Nanobody replacements against a bacterial SUI1 domain-containing protein

Target sequence: MNNSRLVWSSDGGDLRKKRAGGTSTVDESTLQLKVRRLTSGKGRTVIEITGLPRNKSWCKDLASQLKKGLGTGGAYKDDFIEIHGEKLEQVTSMLDDRSLKWKKTGG

Starting nanobody (VHH), numbered sequentially along the chain: QVQLQESGGGLVQAGGSLRLSCKASGILARIESNTWYRQAPGKERELVALIFDDGDTATVDSVKGRFTISRDNVQNTVYLEMNNLKPEDTAVYYCNAYDAVSDENYWGQGTQVTVSS

Predicted structure:
């Protein structure tokens, strides 16, 4: 019996790809994200994050983490992450927790 | 499937005005927001203004007081009214629609705005 046959995944059981896919290929030490706060006429806030690396899966993961961690709406729009809500300090705190460099830019 | 078509771009002298239109066609399940972006040559695309599904708007500081985003839900059209145009407003302008039901973005092809001094 092939005990411990946890390697019968649909991608052939080669764990080298899974280990590489389980870590980001983005060199986060080179990033400086740009974070901008916009305020609407009714006082709604949009937090825009730019300076993203060219790695769609990394960006979607960050967007998902932010939306889930803040319990708010938002969108990943290729080159931009938008977070909807008065959450600037919480967004920047989550970036700090991931050790991501960021700079606040004008609204 | 949603398709967006921008129009209204062109050449205008500084101090002039343009009105861009972004007409949506197709089935729109739920559009949470519409946004205008712009991209100048050699620069990254940047946010200009957005409008939420309840009609609330936000505008970046560099165009605040000069540009106004609006939406006509009967015509399924989003507008960007651009006044007191400056050469630095020269760019291709793109509209975006975000569908919260499908979690999808839709982009138009862009319309060129050129402001001569």
């Amino acid at each position: 019996m092939n005990n411990s046959r946890l390697v019968w995944s649909s991608d052939g059981g080669d764990l080298r790809k899974k280990r590489a896919g389980g870590t980001s290929t983005v060199d986060e030490s080179t990033l400086q994200l740009k974070v901008r706060r916009l305020t609407s006429g009714k006082g709604r806030t949009v937090i825009e994050i730019t300076g993203l690396p060219r790695n769609k899966s990394w960006c979607k993961d960050l967007a998902s983490q932010l939306k889930k961690g803040l319990g708010t709406g938002g969108a990943y729009k290729d080159d931009f992450i938008e977070i909807h809500g008065e959450k600037l300090e919480q967004v920047t705190s989550m970036l700090d927790d991931r050790s991501l460099k960021w700079k606040k830019t004008g609204g | 499937q949603v398709q967006l078509q921008e129009s209204g771009g062109g050449l205008v002298q500084a101090g002039g005005s343009l009105r861009l239109s972004c007409k949506a066609s197709g089935i729109l399940a739920r559009i949470e927001s519409n946004t205008w972006y712009r991209q100048a040559p050699g620069k990254e695309r940047e946010l200009v203004a957005l409008i939420f599904d309840d009609g609330d708007t936000a505008t970046v500081d560099s165009v605040k007081g000069r540009f106004t985003i609006s939406r006509d839900n009967v015509q399924n059209t989003v507008y960007l009214e651009m006044n007191n145009l400056k050469p630095e407003d020269t760019a291709v302008y793109y509209c975006n629609a975000y569908d919260a039901v499908s979690d999808e973005n839709y982009w138009g092809q862009g319309t060129q705005v050129t402001v001569s001094s």

All structures and binding effects described here are computed, and none has been measured.

Trial 1. S33→T/F52→W changes two positions in the starting nanobody. In CDR1, S33 grazes target K77, while F52 in CDR2 rests against target R44, V46 and H84. The pair merits attention because it is predicted to improve binding. W52 keeps R44 and V46 and exchanges H84 for S40, whereas T33 only brushes target K77 and H84. The larger ring may cover this strand surface better, although the two effects are not separated. Both replacements enter the parent, the design on which the next trial builds.

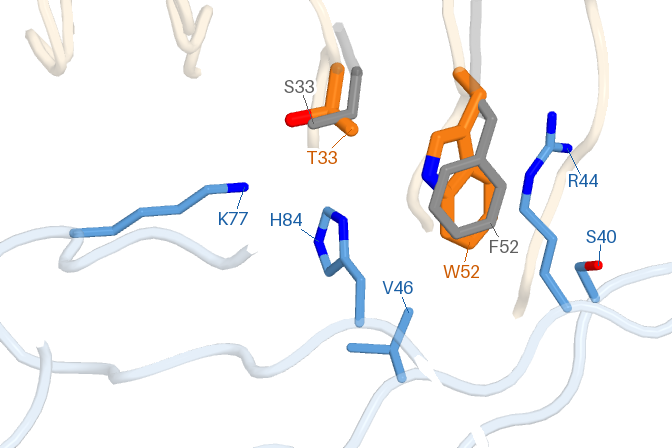
F52→W and S33→T near target S40, R44, V46, K77 and H84, with old side chains gray, new ones orange and target residues blue. Each close-up shows one of several predicted models, with close polar atoms joined by dashes; the discussion ignores those that don't recur across predictions.

Trial 2. D56→N/A58→P alters CDR2. D56 hydrogen-bonds to target S40 and the backbone of the G41–K42 loop, and forms a salt bridge with R44. A58 lies against target S40. The model expects binding to fall. N56 retains the S40 bond but loses the loop bonds and the salt bridge, and P58 shifts to target L38 and T39. The backbone bond between binder T57 and target G41 also disappears. Either the missing charge or the rigid proline could be responsible. The parent is retained.

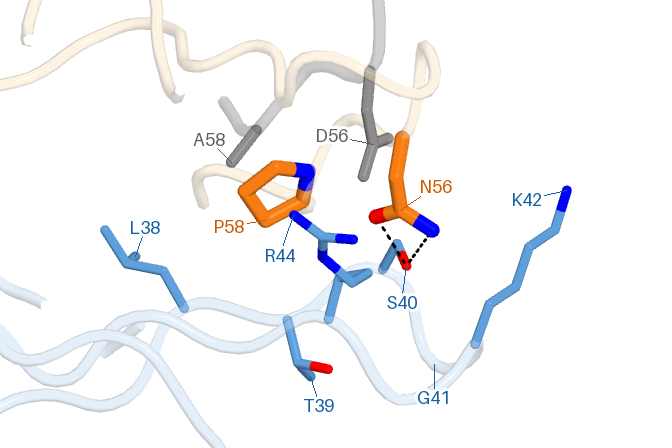
D56→N and A58→P beside target L38, T39, S40, G41, K42 and R44.

Trial 3. D56→G/N96→S removes the aspartate that engages target S40 through R44 and shortens N96, a CDR3 residue lying against target K77. The variant is predicted to bind much worse. It yields no reliable bound arrangement, so new contacts cannot be assigned. Glycine has no side chain to reproduce the aspartate's bonds, a plausible cause, though S96 may contribute. Neither replacement is kept.

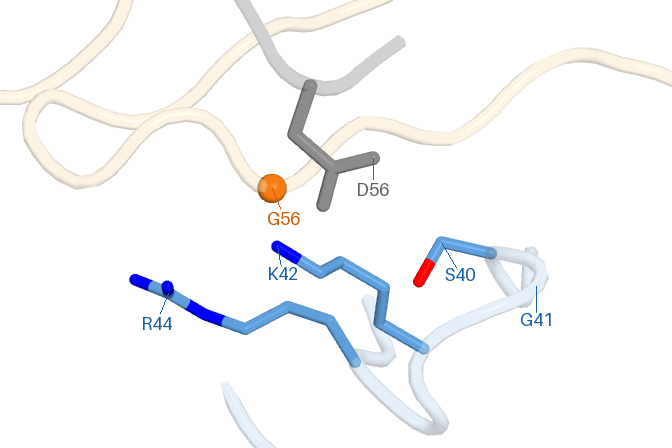
D56→G with target S40, G41, K42 and R44.

Trial 4. A58→I/Y98→W enlarges two side chains. A58 touches only target S40, and Y98 in CDR3 contacts target A75 and hydrogen-bonds to the backbone of G74. The probable effect on binding is a large improvement. I58 spans target L38, T39, S40 and V46, while W98 gives up the hydrogen bond and lies against target G74, A75, K77 and H84. Isoleucine plausibly buries a hydrophobic patch that alanine leaves open, but this trial alone cannot divide the credit. The variant becomes the parent.

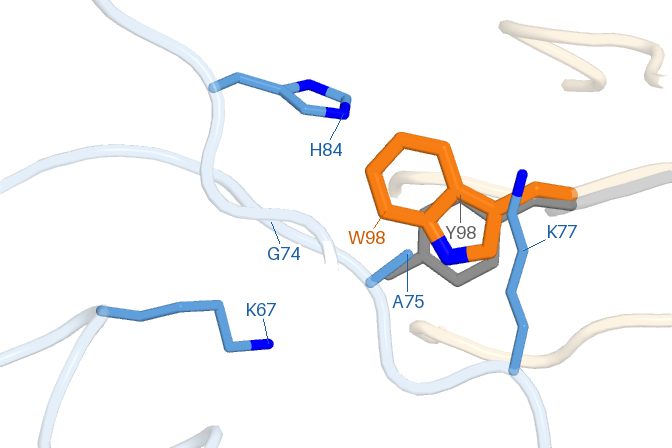
Y98→W with target K67, G74, A75, K77 and H84.

Trial 5. T33→S/D56→Q restores the original serine at a position that skims target K77 and replaces the aspartate at the target's G41–K42 loop. Affinity is estimated to be lower than the parent's. S33 makes the same marginal contact. Q56 bonds to target S40 and the backbone of K42 and R44, but loses the G41 bond and the salt bridge, and binder T57 also lets go of G41. A longer, neutral side chain probably fits this loop less well. The parent stands.

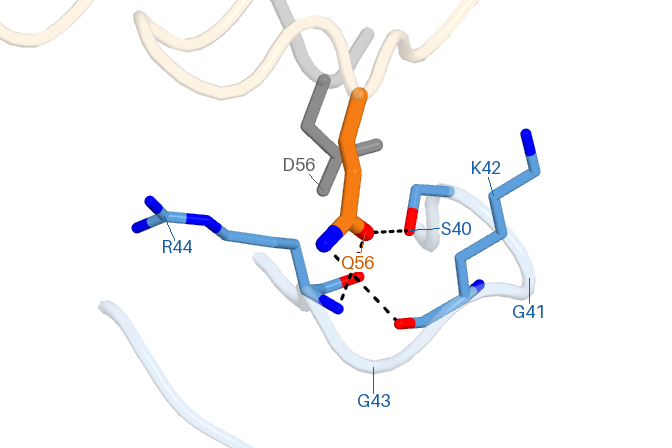
D56→Q beside target S40, G41, K42, G43 and R44.

Trial 6. D56→T changes only the aspartate that bonds to target S40, G41, K42 and R44. Computed against the parent, the outcome is negative for binding. T56 merely rests on target R44, with no hydrogen bonds or salt bridge. Binder W52 also loses target S40, and binder T57 loses G41. This single replacement suggests that the carboxylate both binds the loop and holds neighboring CDR2 residues in place. D56 stays.

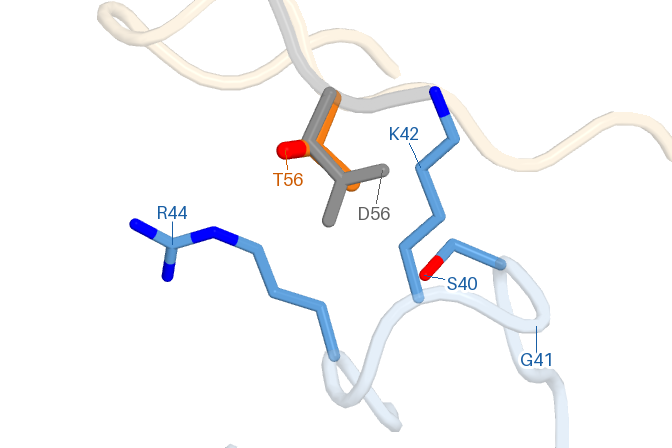
D56→T with target S40, G41, K42 and R44.

Trial 7. D56→E/N96→Y lengthens the acid paired with target R44 and puts a ring in place of the asparagine against target K77. The pair is notable because it is predicted to impair binding severely. E56 preserves the salt bridge and the bond to target S40, but not those to the G41–K42 backbone. Y96 still contacts target K77. Charge alone may be insufficient when the carboxylate sits one carbon farther out, although the bulk of Y96 could also be costly. Both are discarded.

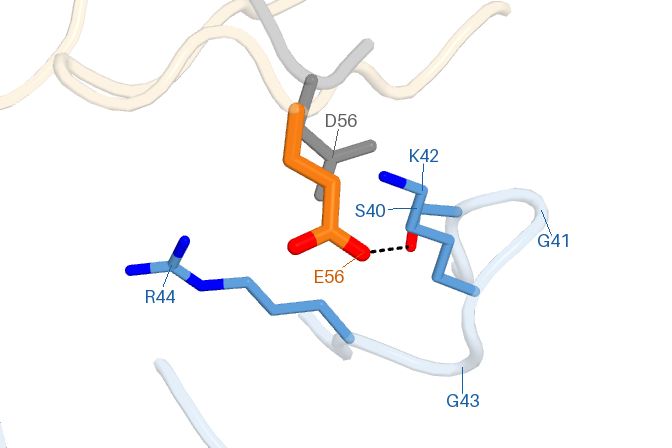
D56→E beside target S40, G41, K42, G43 and R44.

Trial 8. T57→S/D103→L affects two loops. T57 in CDR2 makes a backbone hydrogen bond with target G41, and D103 in CDR3 forms a salt bridge with K67 on a target helix. The model expects binding to fall sharply. S57 keeps the backbone bond, whereas L103 finds no stable partner on the target. The lost charge pair is the more evident explanation, though an effect of serine on CDR2 is not excluded. The parent is unchanged.

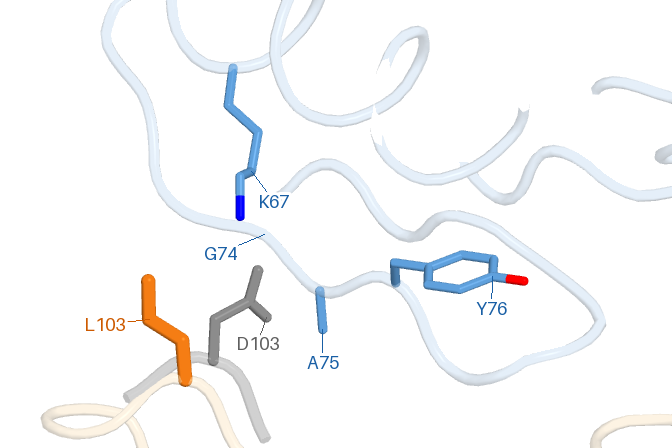
D103→L with target K67, G74, A75 and Y76.

Trial 9. W52→N/I58→P replaces two CDR2 side chains that together cover target L38, T39, S40, R44 and V46. In the prediction, this variant binds far worse, and no dependable complex emerges. Both new residues offer less nonpolar surface, and proline also constrains the backbone, so the hydrophobic contact around target V46 probably fails. Neither is carried forward.

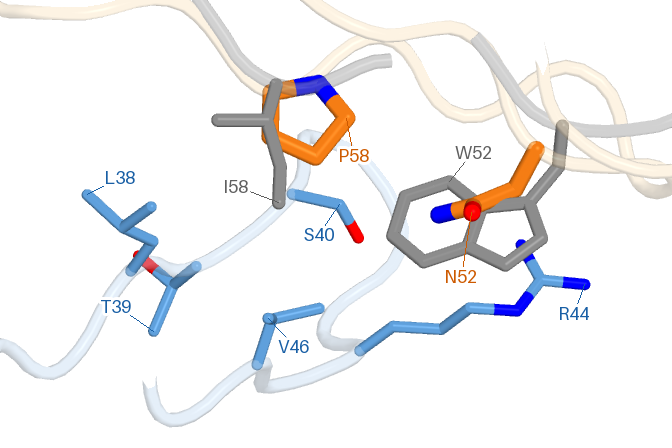
I58→P and W52→N, laid onto the parent's pose, with target L38, T39, S40, R44 and V46.

Trial 10. W52→F/N105→W returns phenylalanine to the position covering target S40, R44 and V46. It also replaces N105 in CDR3, which touches target K77 and bonds to the backbone of Y76. Impaired binding is the probable result. F52 holds only target R44, while W105 contacts target Y76, K77 and D78 and hydrogen-bonds to D78. These additions may fail to offset the smaller ring at 52, or may carry a cost of their own. The parent is retained.

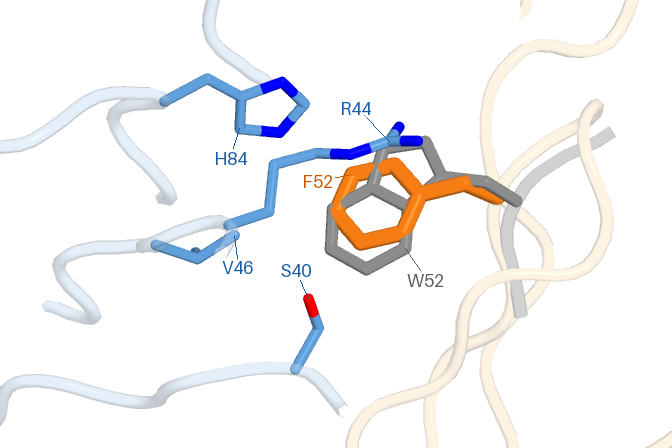
W52→F with target S40, R44, V46 and H84.

Trial 11. T35→Y/D56→L replaces a CDR1 threonine that hydrogen-bonds to target K77, along with the aspartate at the G41–K42 loop. The variant's affinity is estimated to be far below the parent's. Y35 touches target K77 and bonds to E82. L56 lies against target K42 and R44 without polar bonds, and binder T57 loses G41. Leucine cannot satisfy the loop's polar groups, which likely explains part of the decline; the share due to Y35 is unknown. Both are dropped.

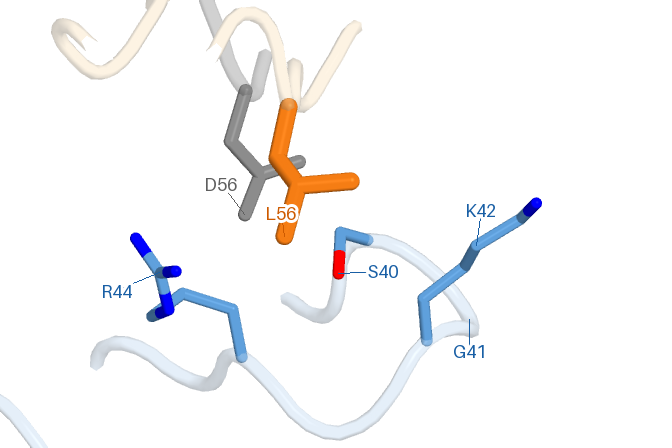
D56→L with target S40, G41, K42 and R44.

Trial 12. W52→Y alone changes the ring covering target S40, R44 and V46. Relative to the parent, the computed outcome is negative for binding. Y52 touches only target R44, as F52 does in trial 10. Distant contacts also shift, with binder T35 losing its bond to target K77 and framework Y37 gaining one. Tryptophan's double ring appears better able to span the site. W52 stays.

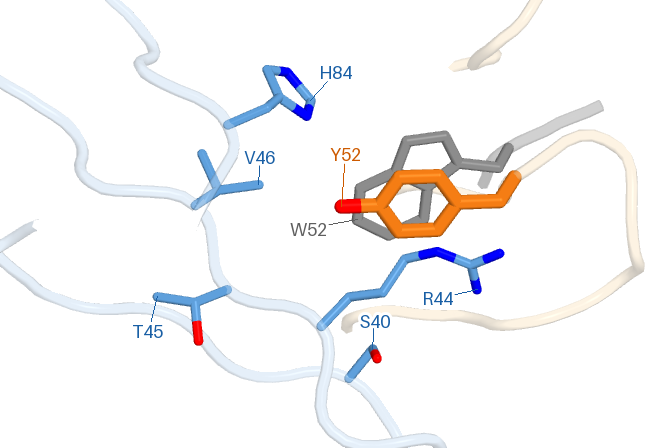
W52→Y with target S40, R44, T45, V46 and H84.

Trial 13. N105→T replaces the CDR3 asparagine that contacts target K77 and bonds to the backbone of Y76. It is of interest because it is predicted to improve binding. T105 keeps the K77 contact but loses the hydrogen bond, and binder N96 draws away from K77. The contacts do not explain the gain. Threonine's preference for extended backbone may steady this end of CDR3, but that is conjecture. T105 joins the parent.

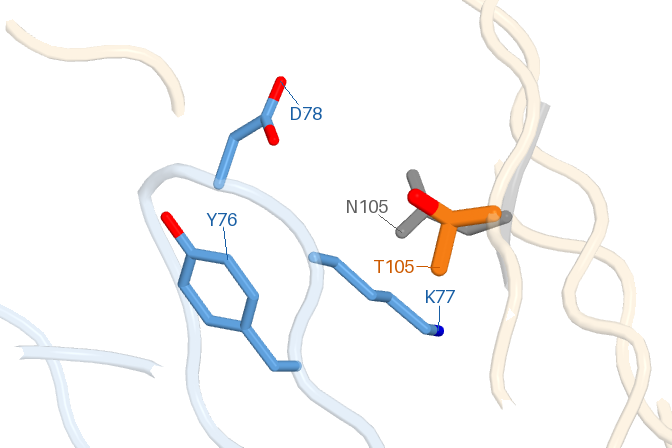
N105→T with target Y76, K77 and D78.

Trial 14. I58→D places an acid where isoleucine lies across target L38, T39, S40 and V46. The model expects a steep fall in binding and finds no well-defined complex. Burying a carboxylate against leucine and valine would strip it of water without supplying a countercharge, which supports a hydrophobic role for this position. I58 stays.

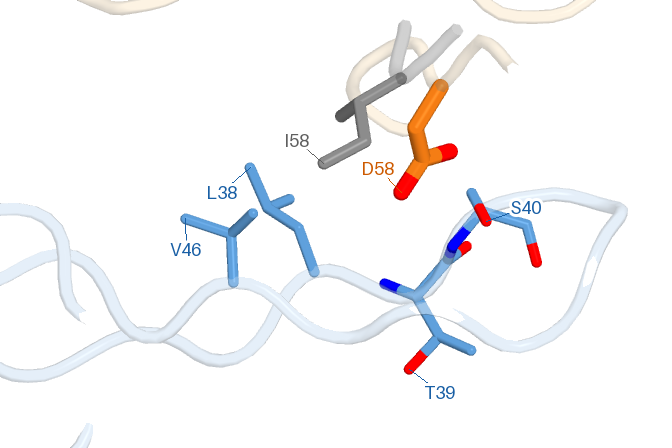
I58→D with target L38, T39, S40 and V46.

Trial 15. W98→Y restores the original tyrosine where tryptophan touches target G74, A75 and H84. The variant is predicted to bind about as well as the parent. Y98 regains the bond to the target G74 backbone and contacts A75 and K77, apparently balancing the lost ring surface. This suggests that I58 supplies most of the gain in trial 4, although the parent has since acquired T105. W98 is kept.

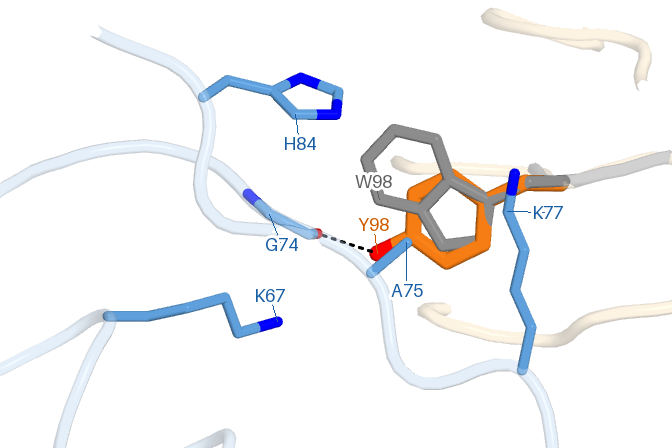
W98→Y with target K67, G74, A75, K77 and H84.

Trial 16. L50→N/N96→Y changes two residues with little direct contact: L50 in CDR2 grazes target K77 and E82, and N96 grazes K77. The probable outcome is a large impairment of binding, with no reliable bound arrangement. The sparse original contacts do not account for it. L50 may support neighboring binder side chains, or Y96, also present in trial 7, may crowd the interface. Neither is adopted.

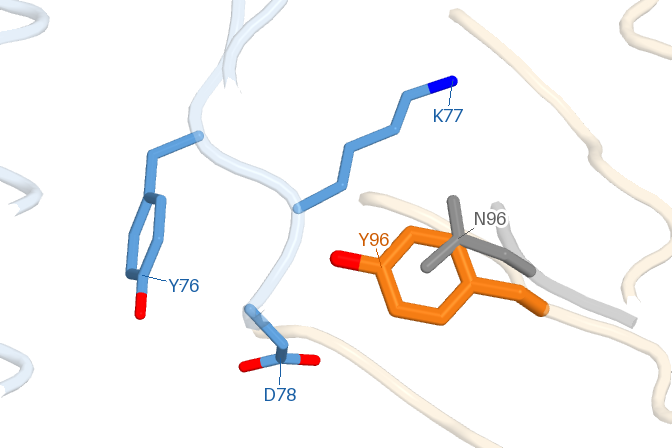
N96→Y with target Y76, K77 and D78.

Trial 17. W98→Y/D103→T replaces the ring on target G74, A75 and H84 together with the acid paired with target K67. Estimated affinity is lower than the parent's. Y98 again bonds to the G74 backbone, while T103 makes no lasting contact. Framework R45 also loses its salt bridge with target D79. Because W98→Y alone is about neutral, the loss points to position 103 and its K67 salt bridge, consistent with trial 8. The parent stands.

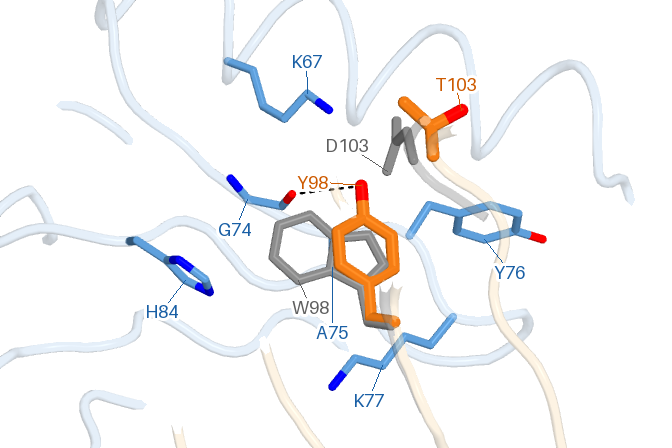
W98→Y and D103→T with target K67, G74, A75, Y76, K77 and H84.

Trial 18. D56→E/W98→I lengthens the acid at the target's G41–K42 loop and removes the ring lying on target G74, A75 and H84. The computed outcome is strongly negative for binding. E56 again keeps the bonds to target S40 and R44 but misses the loop backbone, and I98 touches only target A75 and K77. Poor carboxylate placement and reduced coverage at 98 may both contribute. Neither replacement is kept.

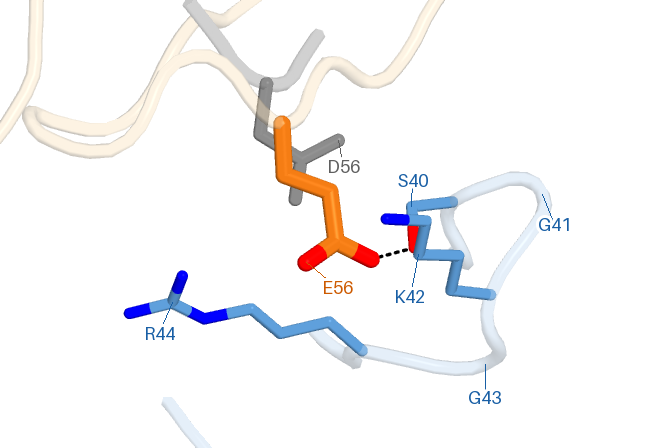
D56→E with target S40, G41, K42, G43 and R44.

The best design overall comes from trial 13 and carries S33→T/F52→W/A58→I/Y98→W/N105→T. It is predicted to bind far better than the starting nanobody, with a confidently modelled interface.

Final sequence: QVQLQESGGGLVQAGGSLRLSCKASGILARIETNTWYRQAPGKERELVALIWDDGDTITVDSVKGRFTISRDNVQNTVYLEMNNLKPEDTAVYYCNAWDAVSDETYWGQGTQVTVSS

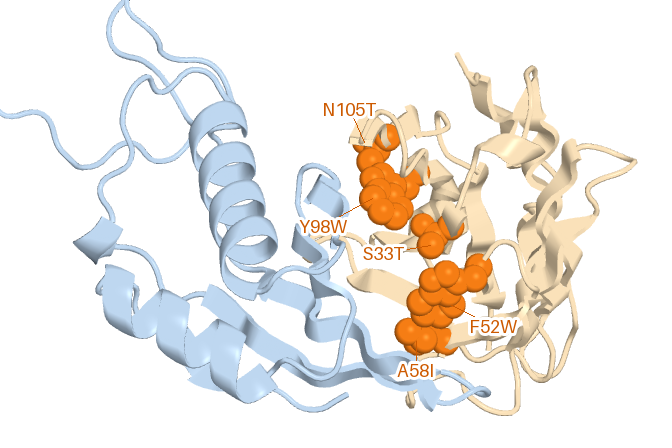
The final complex, with the target pale blue, the binder pale orange and side chains that differ from the start shown as orange spheres.

The predictions favor a CDR2 that combines hydrophobic coverage with a precisely placed acid. Tryptophan at binder position 52 spans target S40, R44 and V46, and isoleucine at 58 covers the adjoining patch around L38 and V46. Aspartate at 56 bonds to target S40, the G41–K42 backbone and R44, supported by binder D54 and the T57 backbone. Every variant lacking D56 is predicted to bind worse, including those with glutamate, although only threonine is tested alone.

In CDR3, the predictions favor an aromatic residue at 98, either tryptophan or tyrosine, over target G74 and A75. They also favor aspartate at 103 opposite target K67, and threonine over asparagine at 105 beside target K77. Binder T35 bonds to that same lysine, and framework Y37, R45 and W107 gather around target F80.

The changes to avoid, by these predictions, are a smaller ring at 52, a buried acid at 58 and the loss of either D56 or D103. Proline at 58 and tyrosine at 96 appear only in unfavorable pairs, so they warrant caution, though their individual effects remain unresolved.